# Reading a minibinder's interface with a peroxide operon regulator, swap by swap

The surface this binder covered lay near the N-terminus of a peroxide operon regulator from an unclassified Halodesulfovibrio. It was mostly helical, with phenylalanine, histidine and leucine side chains set among polar and charged neighbours.

Target sequence: MSEPLGIFQDYLKRKGLKVTTQREFILHVFIRLTTPVTVDELYQEVVKLDPTISISTLYRTIKLIAGCGLASSEQTDEGAIHYKPVVEVRFVMVCECCGTETPFVNPYLDCIHNEASRQKGFELRRCHTVIYGICNNCRKREVAIPITSLTITA

Starting binder, 75 residues: GPLTPAEQVDQVMDLLAGLNDPEDAEKTAAALEVLERLMRDNPELYDDPNLAIKAEIYIEISRFNLVRFAREAAQ

Co-folded model of the target and the binder:
């Protein structure tokens, strides 16, 4: 269960946001769902367990969960947005200078993750692989400004 | 009268909800130990599935956070 929490916490820190128990709790409830849900449906599940969590907190949190790749959204023909936990292997390159996140696909990494999971007796549900480096735009510039030297605020 | 086991679980979870930083590690570990003991020693608490699910999630989050706190303190 720790992989989604780790991905989410790292994402929150990169965005300069606090890691709070309420955000972690919402993530935990969401990833246990088996069917797509609207924000209102997710709220009803969360409030059964913790009535102190507001719908505005939940709405902000589901957007963060989607932003780190742990949720996908679809709009129905009737216009409602549904969220579903992502069951996939996710690869991302992060530039340490500009902070740009670039998704990528690599079939060999997919095979490695599946084989390692099978060897350990795991059913692979999701995976997040992050490669840190310097993007071509930052490499071509005379001065790179590391993301750690920038203040990131909401 | 004295707190029921369910009320004690709620109180411990409220405490854990406010403990989010590495300087809270000792308090988090102590509260987590109390929560784990309450759930172990009072199996009838599982008859309330909402309470049991919430408590199990708090246990998982707290265990994960203690590892994070220890890692951050070592830096």
């Amino acid at each position: 269960m720790s992989e989604p929490l780790g991905i989410f916490q790292d994402y929150l820190k990169r965005k300069g946001l606090k890691v709070t128990t309420q955000r972690e709790f919402i993530l935990h409830v969401f990833i246990r769902l088996t069917t797509p849900v609207t924000v209102d449906e997710l709220y009803q599940e969360v409030v059964k367990l913790d009535p102190t969590i507001s719908i505005s907190t939940l709405y902000r949190t589901i957007k963060l969960i989607a932003g780190c790749g742990l949720a996908s959204s679809e709009q129905t023909d009737e216009g409602a947005i549904h969220y579903k936990p992502v069951v996939e292997v996710r690869f991302v390159m992060v530039c340490e200078c500009c902070g740009t996140e670039t998704p990528f696909v690599n079939p060999y990494l997919d095979c490695i993750h599946n084989e390692a999971s099978r060897q350990k007796g795991f059913e692979l549900r999701r995976c997040h692989t992050v490669i840190y480096g310097i993007c071509n735009n930052c490499r071509k510039r005379e001065v790179a400004i590391p993301i750690t030297s920038l203040t990131i605020t909401a | 009268g004295p707190l029921t086991p369910a009320e004690q679980v709620d109180q411990v979870m409220d405490l854990l909800a406010g403990l989010n930083d590495p300087e809270d590690a000792e308090k988090t570990a102590a509260a987590l130990e109390v929560l784990e003991r309450l759930m172990r020693d009072n199996p009838e608490l599982y008859d309330d599935p909402n309470l049991a699910i919430k408590a199990e999630i708090y246990i998982e989050i707290s265990r994960f956070n203690l590892v994070r706190f220890a890692r951050e303190a070592a830096q």

Every structure and outcome described here was computed, and none was measured.

At the start, the binder's fourth helix made most of the contacts. Its K54, I57, Y58 and I61 surrounded target F25, while F64, N65, R68 and E72 reached toward the target's first helix. From the binder's own first helix, A17 and N20 hydrogen-bonded to target T21. Each candidate was made from the running best and compared with it. Swaps always refer to binder positions.

## I57F and F64M

In the fourth helix, I57 rested against target F25 and H28, and F64 against target S2, L5, G6 and Q9. The paired swaps were predicted to reduce affinity. F57 added target T21 and E24 to its contacts, but M64 kept only L5, and binder N20 stopped hydrogen-bonding to T21. Crowding at 57 or lost coverage at 64 could have been responsible.

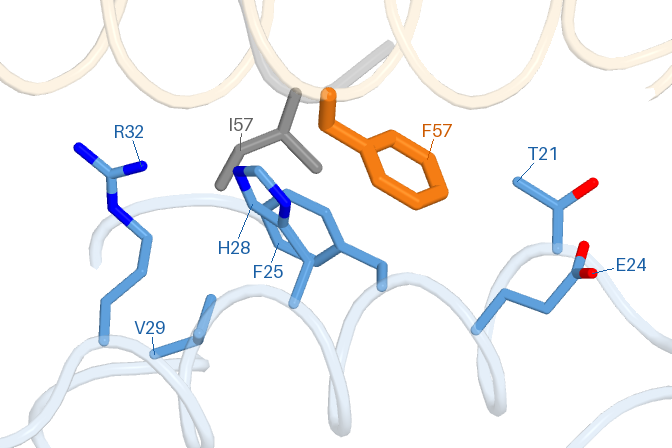
I57F near target T21, E24, F25 and H28, with the old side chain gray, the new one orange and target residues blue. Each close-up shows one of several predicted models, with close polar atoms joined by dashes; a bond that most other predictions lack is treated as absent in the text.

## I53K

I53, early in the fourth helix, leaned on target L49. The computed effect of I53K on binding was favorable, and it became the running best. Lysine kept the L49 contact, presumably through its hydrocarbon stem, but brought a positive charge near target R32. These contacts did not explain the gain.

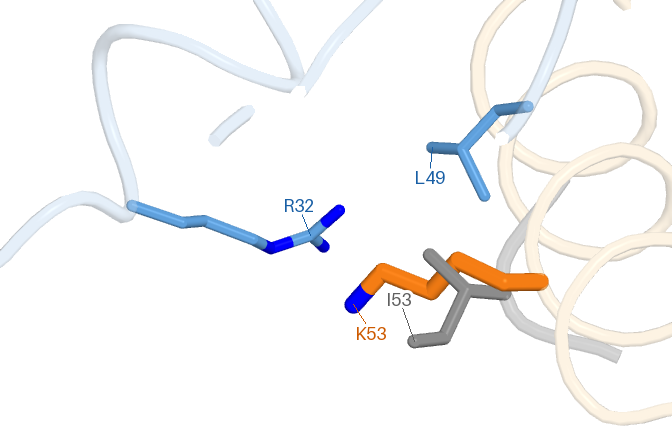
I53K with target R32 and L49.

## I61M

I61 sat midway along the fourth helix against target E24 and F25. The I61M variant's predicted affinity sank below the running best. Methionine also reached target H28, but binder E60 lost its hydrogen bond there, and binder K54 lost a salt bridge to target D50. The longer, more flexible chain may have unsettled its neighbours.

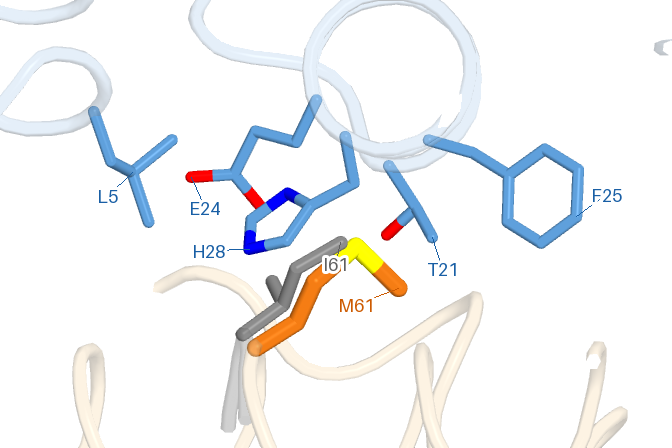
I61M with target E24, F25 and H28.

## I57D

This candidate put aspartate in place of the isoleucine touching target F25 and H28. The prediction flagged a large affinity loss. No reliable bound arrangement emerged, so new contacts could not be read. Burying a charge against an aromatic ring would probably have been costly.

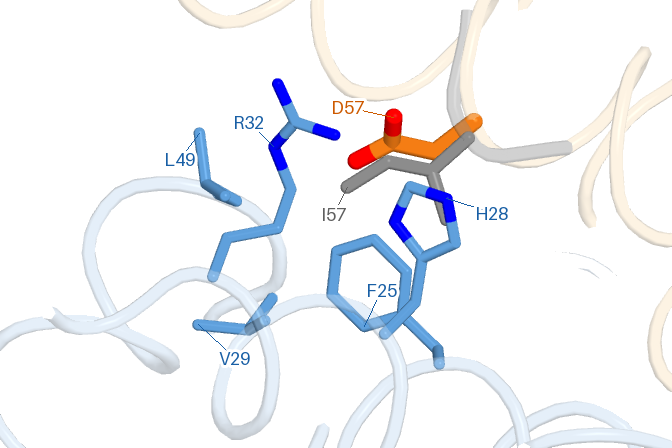
I57D with target F25, H28 and V29.

## L19Y and N65R

L19, in the first helix, had no consistent contact with the target. N65, in the fourth, hydrogen-bonded to target Q9 and E24. The pair was predicted to enhance affinity, and both swaps joined the running best.

Y19 made no consistent contact either. R65 formed a salt bridge with target E24 and a hydrogen bond to T21, while binder N20 gave up its bonding to T21. Binder R68 gained a salt bridge with target D10. Better charge pairing was a plausible cause, though this candidate could not separate the swaps.

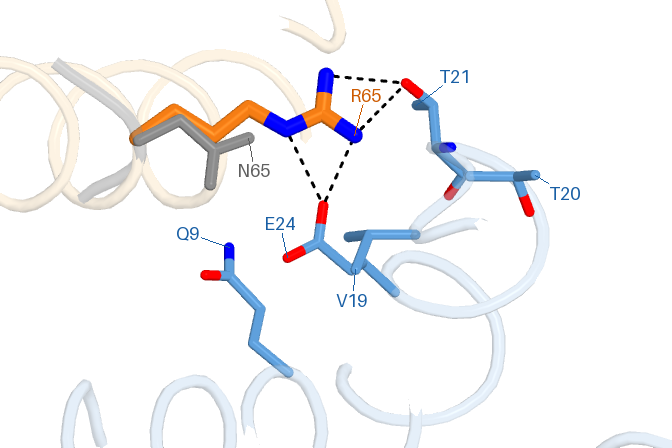
N65R with target Q9, T21 and E24.

## I57V

Valine shortened I57, the neighbour of target F25 and H28, by one carbon. The modelled effect on binding was strongly detrimental. V57 still touched the same residues, so the contacts alone did not account for the drop. The smaller side chain may have filled the space less snugly.

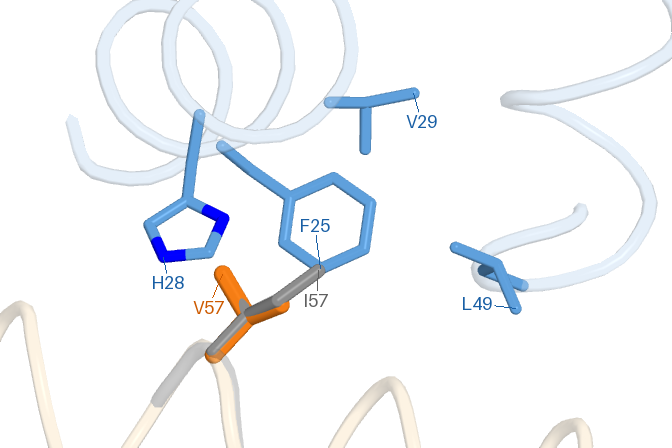
I57V with target F25, H28 and V29.

## G18E

G18, in the first helix, had no lasting hold on the target. The G18E variant's predicted affinity stayed about level with the running best, and the swap was not kept. Glutamate found no partner either, which probably explained the indifference.

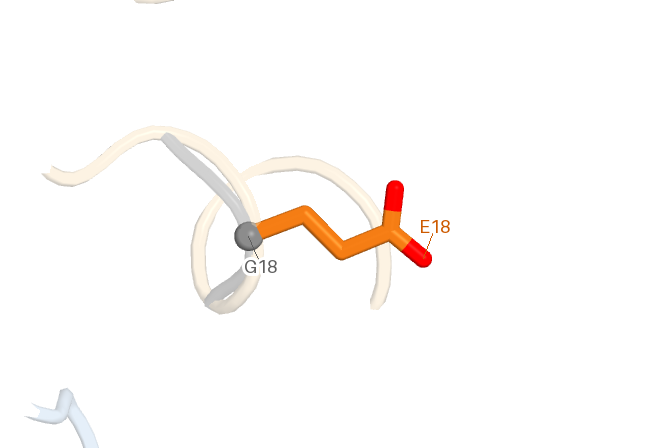
G18E, with the old binder laid onto the new pose and no target residue close enough to draw.

## Y19M

Next door, Y19 likewise lacked a regular target partner. The prediction flagged little change in affinity, so tyrosine stayed. M19 also made no consistent contact, although binder N20 gained a hydrogen bond to the backbone of target V19. Tyrosine itself thus seemed dispensable, hinting that N65R had mattered more in the earlier pair.

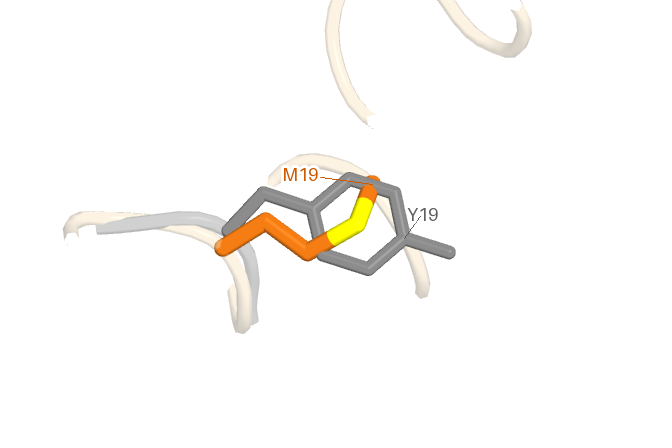
Y19M, with no target residue close enough to draw.

## E60M

E60, in the fourth helix, lay against target H28, hydrogen-bonded to it and formed a salt bridge with target R32. E60M was predicted to reduce affinity sharply. Methionine still touched H28 but made no polar interactions. A greasy side chain may have been a poor match for this polar edge of the site.

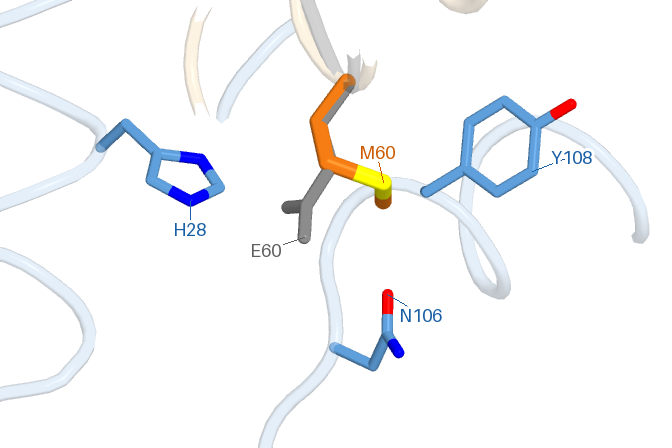
E60M with target H28, N106 and Y108, the old binder laid onto the new pose.

## Y58Q

Y58, also in the fourth helix, covered target T21 and F25. The computed effect of Y58Q on binding was severely detrimental. Glutamine only grazed T21, and binder I61 lost its contact with F25 too. The broad tyrosine ring had probably both shielded F25 and steadied the packing around it.

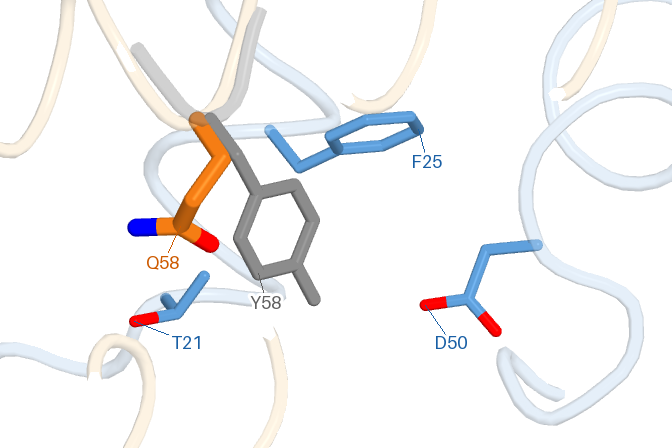
Y58Q with target T21, F25 and D50.

## K54T

K54 stretched from the fourth helix along target F25 to D50, where it formed a salt bridge. The K54T variant's predicted affinity fell far below the running best. Threonine kept F25 and hydrogen-bonded to the backbone of target L49, but lost D50. Binder E60 also slipped from its packing against target H28. Lysine's combination of reach and charge was probably what went missing.

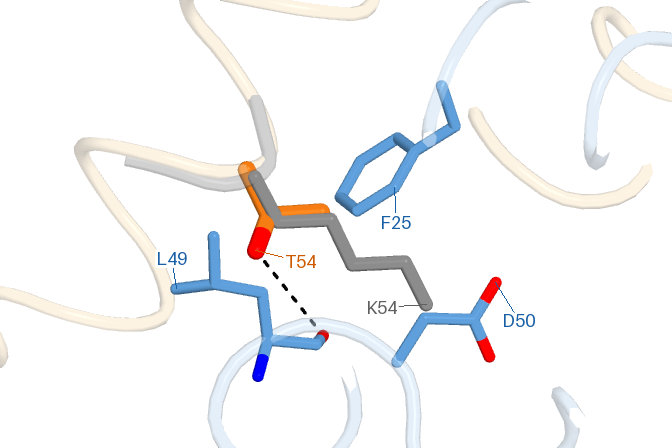
K54T with target F25, L49 and D50.

## N20I

In the running best, N20 of the first helix only brushed target V19, T20 and T21. The prediction flagged an affinity loss for N20I. Isoleucine made no consistent contact, binder A17 left target T21, and binder E72 lost its salt bridge to target K13. New bonds from binder L16 to T21 and binder E23 to K13 suggested that the helix had shifted without making up the difference.

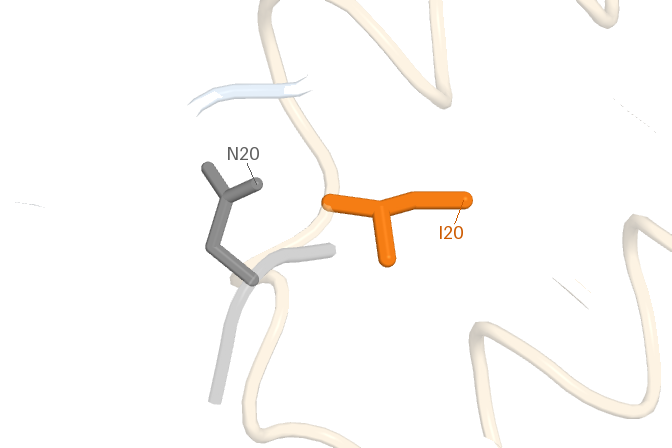
N20I, with the old binder laid onto the new pose and no target residue close enough to draw.

## I57W

Here tryptophan replaced the isoleucine beside target F25 and H28. The swap was predicted to be strongly affinity-reducing, and the binder's placement became too uncertain to interpret. The bulky ring probably did not fit. Together with the valine and aspartate results, this suggested a space selective for both size and hydrophobicity.

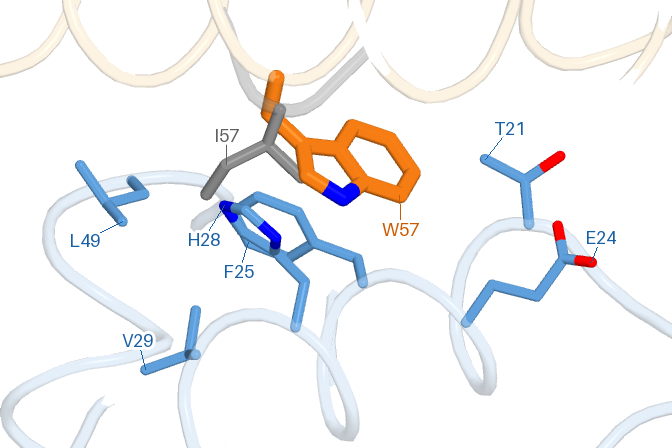
I57W with target E24, F25, H28 and V29.

## I61M and R65N

I61 touched target E24 and F25, while R65 formed a salt bridge with E24 and hydrogen-bonded to target T21. The pair's modelled effect on binding was strongly detrimental. M61 again extended to target H28, and N65 returned to hydrogen-bonding with target Q9 and E24. Binder K54 lost its bridge to target D50, and binder E60 lost H28. New contacts with target N136 and K140 apparently did not compensate. Losing arginine may have compounded the disturbance seen with methionine alone.

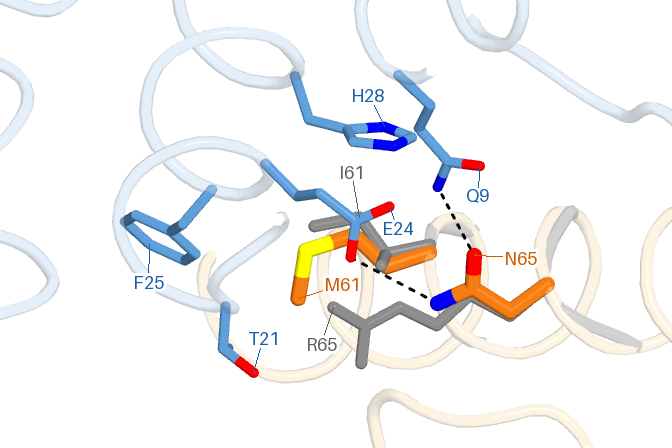
I61M and R65N with target Q9, E24, F25 and H28, the old binder laid onto the new pose.

## E60Q and R65N

These swaps neutralized E60, which engaged target H28 and R32, and R65, which engaged target T21 and E24. The variant's predicted affinity dropped below the running best. Q60 kept a hydrogen bond to H28, and N65 bonded to Q9 and E24. The salt bridges at both positions disappeared, as did the one from binder R68 to target D10. Weaker charge pairing was a possible cause, but neither swap could be singled out.

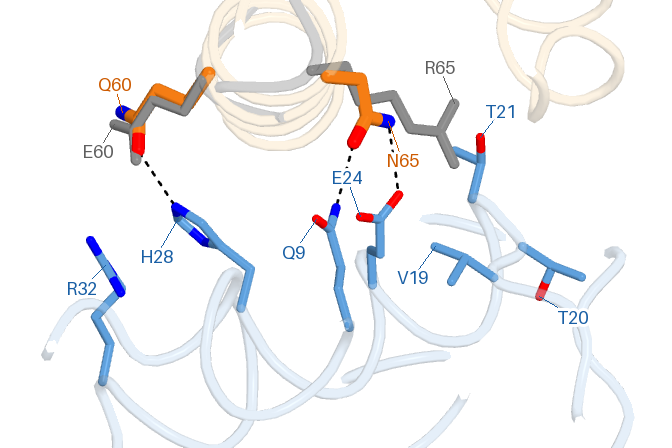
R65N and E60Q with target Q9, E24, H28 and R32.

## N20M and E60Q

N20 skimmed target V19, T20 and T21, and E60 held target H28 and R32. The prediction flagged essentially unchanged affinity, and neither swap was kept. M20 settled against V19 and T20, while Q60 lay against H28 without bonding to it or to R32. Either both swaps were tolerated, or a gain offset a loss.

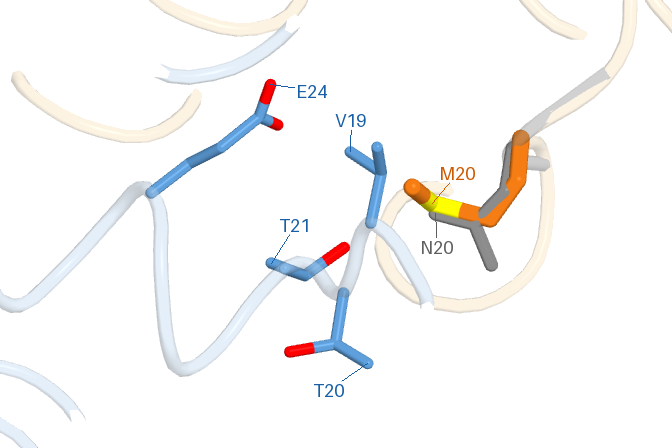
N20M with target V19, T20 and T21, the old binder laid onto the new pose.

## E60Q and I61M

This candidate changed adjacent residues: E60, facing target H28 and R32, and I61, facing target E24 and F25. It was predicted to reduce affinity greatly. Q60 hydrogen-bonded to H28 and touched target Y108, and M61 kept isoleucine's partners. Binder K54 again lost its salt bridge to target D50. That had happened in every candidate carrying I61M, which cast suspicion on the methionine, though glutamine may have contributed.

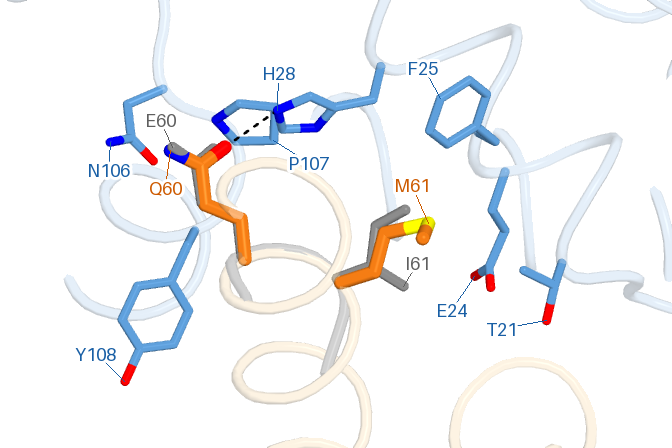
E60Q and I61M with target E24, F25, H28 and Y108, the old binder laid onto the new pose.

## P22A and E60Q

P22, in the first helix, had no consistent target contact, whereas E60 bonded to target H28 and R32. The pair's computed effect on binding was favorable, and it became the running best.

A22 made no consistent contact, and Q60 only grazed target M1 and H28. However, binder D21 now rested against target T20, and it joined binder N20 in hydrogen-bonding to target T21, while A17 and R65 lost their hydrogen bonds there. Removing proline's backbone constraint may have let the first helix reseat itself, but neither swap was tested alone.

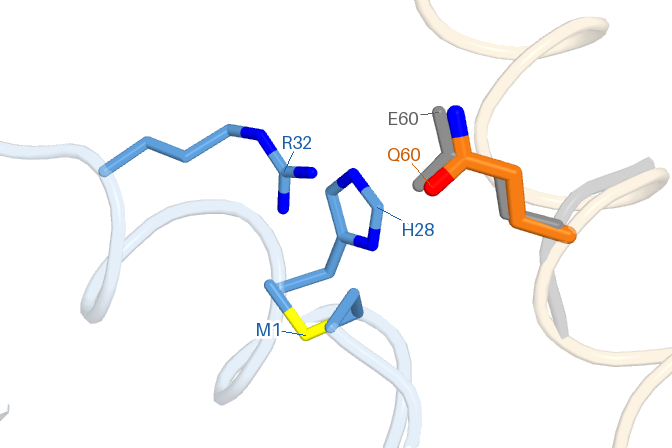
E60Q with target M1, H28 and R32.

## What this target asks of a binder

That last candidate was the best overall. It carried L19Y, P22A, I53K, E60Q and N65R, and was predicted to bind far better than the starting design, with a confidently modelled interface.

Final binder: GPLTPAEQVDQVMDLLAGYNDAEDAEKTAAALEVLERLMRDNPELYDDPNLAKKAEIYIQISRFRLVRFAREAAQ

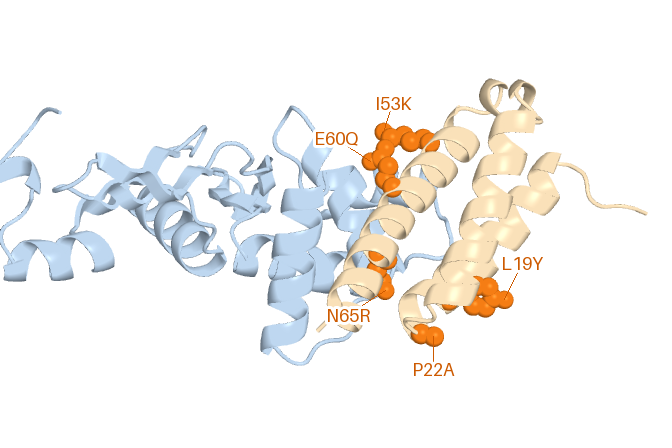
The whole final complex, with the target pale blue, the binder pale orange and side chains that differ from the start as orange spheres.

The predictions favored a closely fitted hydrophobic core around target F25: isoleucine at binder positions 57 and 61, and the tyrosine ring at 58. Binder F64 covered target S2, L5 and G6, although its importance was never isolated.

Around that core, they favored long, charged side chains. Binder K54 paired with target D50 and R65 with target E24, while K53 lay against target L49. Binder R68 and E72 paired with target D10 and K13, but were never swapped. Position 60 appeared to want a polar residue, not necessarily a charged one. Polar N20 and D21 in the binder held target T21, and binder positions 18 and 19 seemed tolerant.

The predictions argued against a smaller, bulkier or charged residue at binder position 57, methionine at 60 or 61, glutamine at 58, threonine at 54 and isoleucine at 20. Extra contacts alone were a poor guide, since a side chain could reach more of the target while its neighbours lost their hold.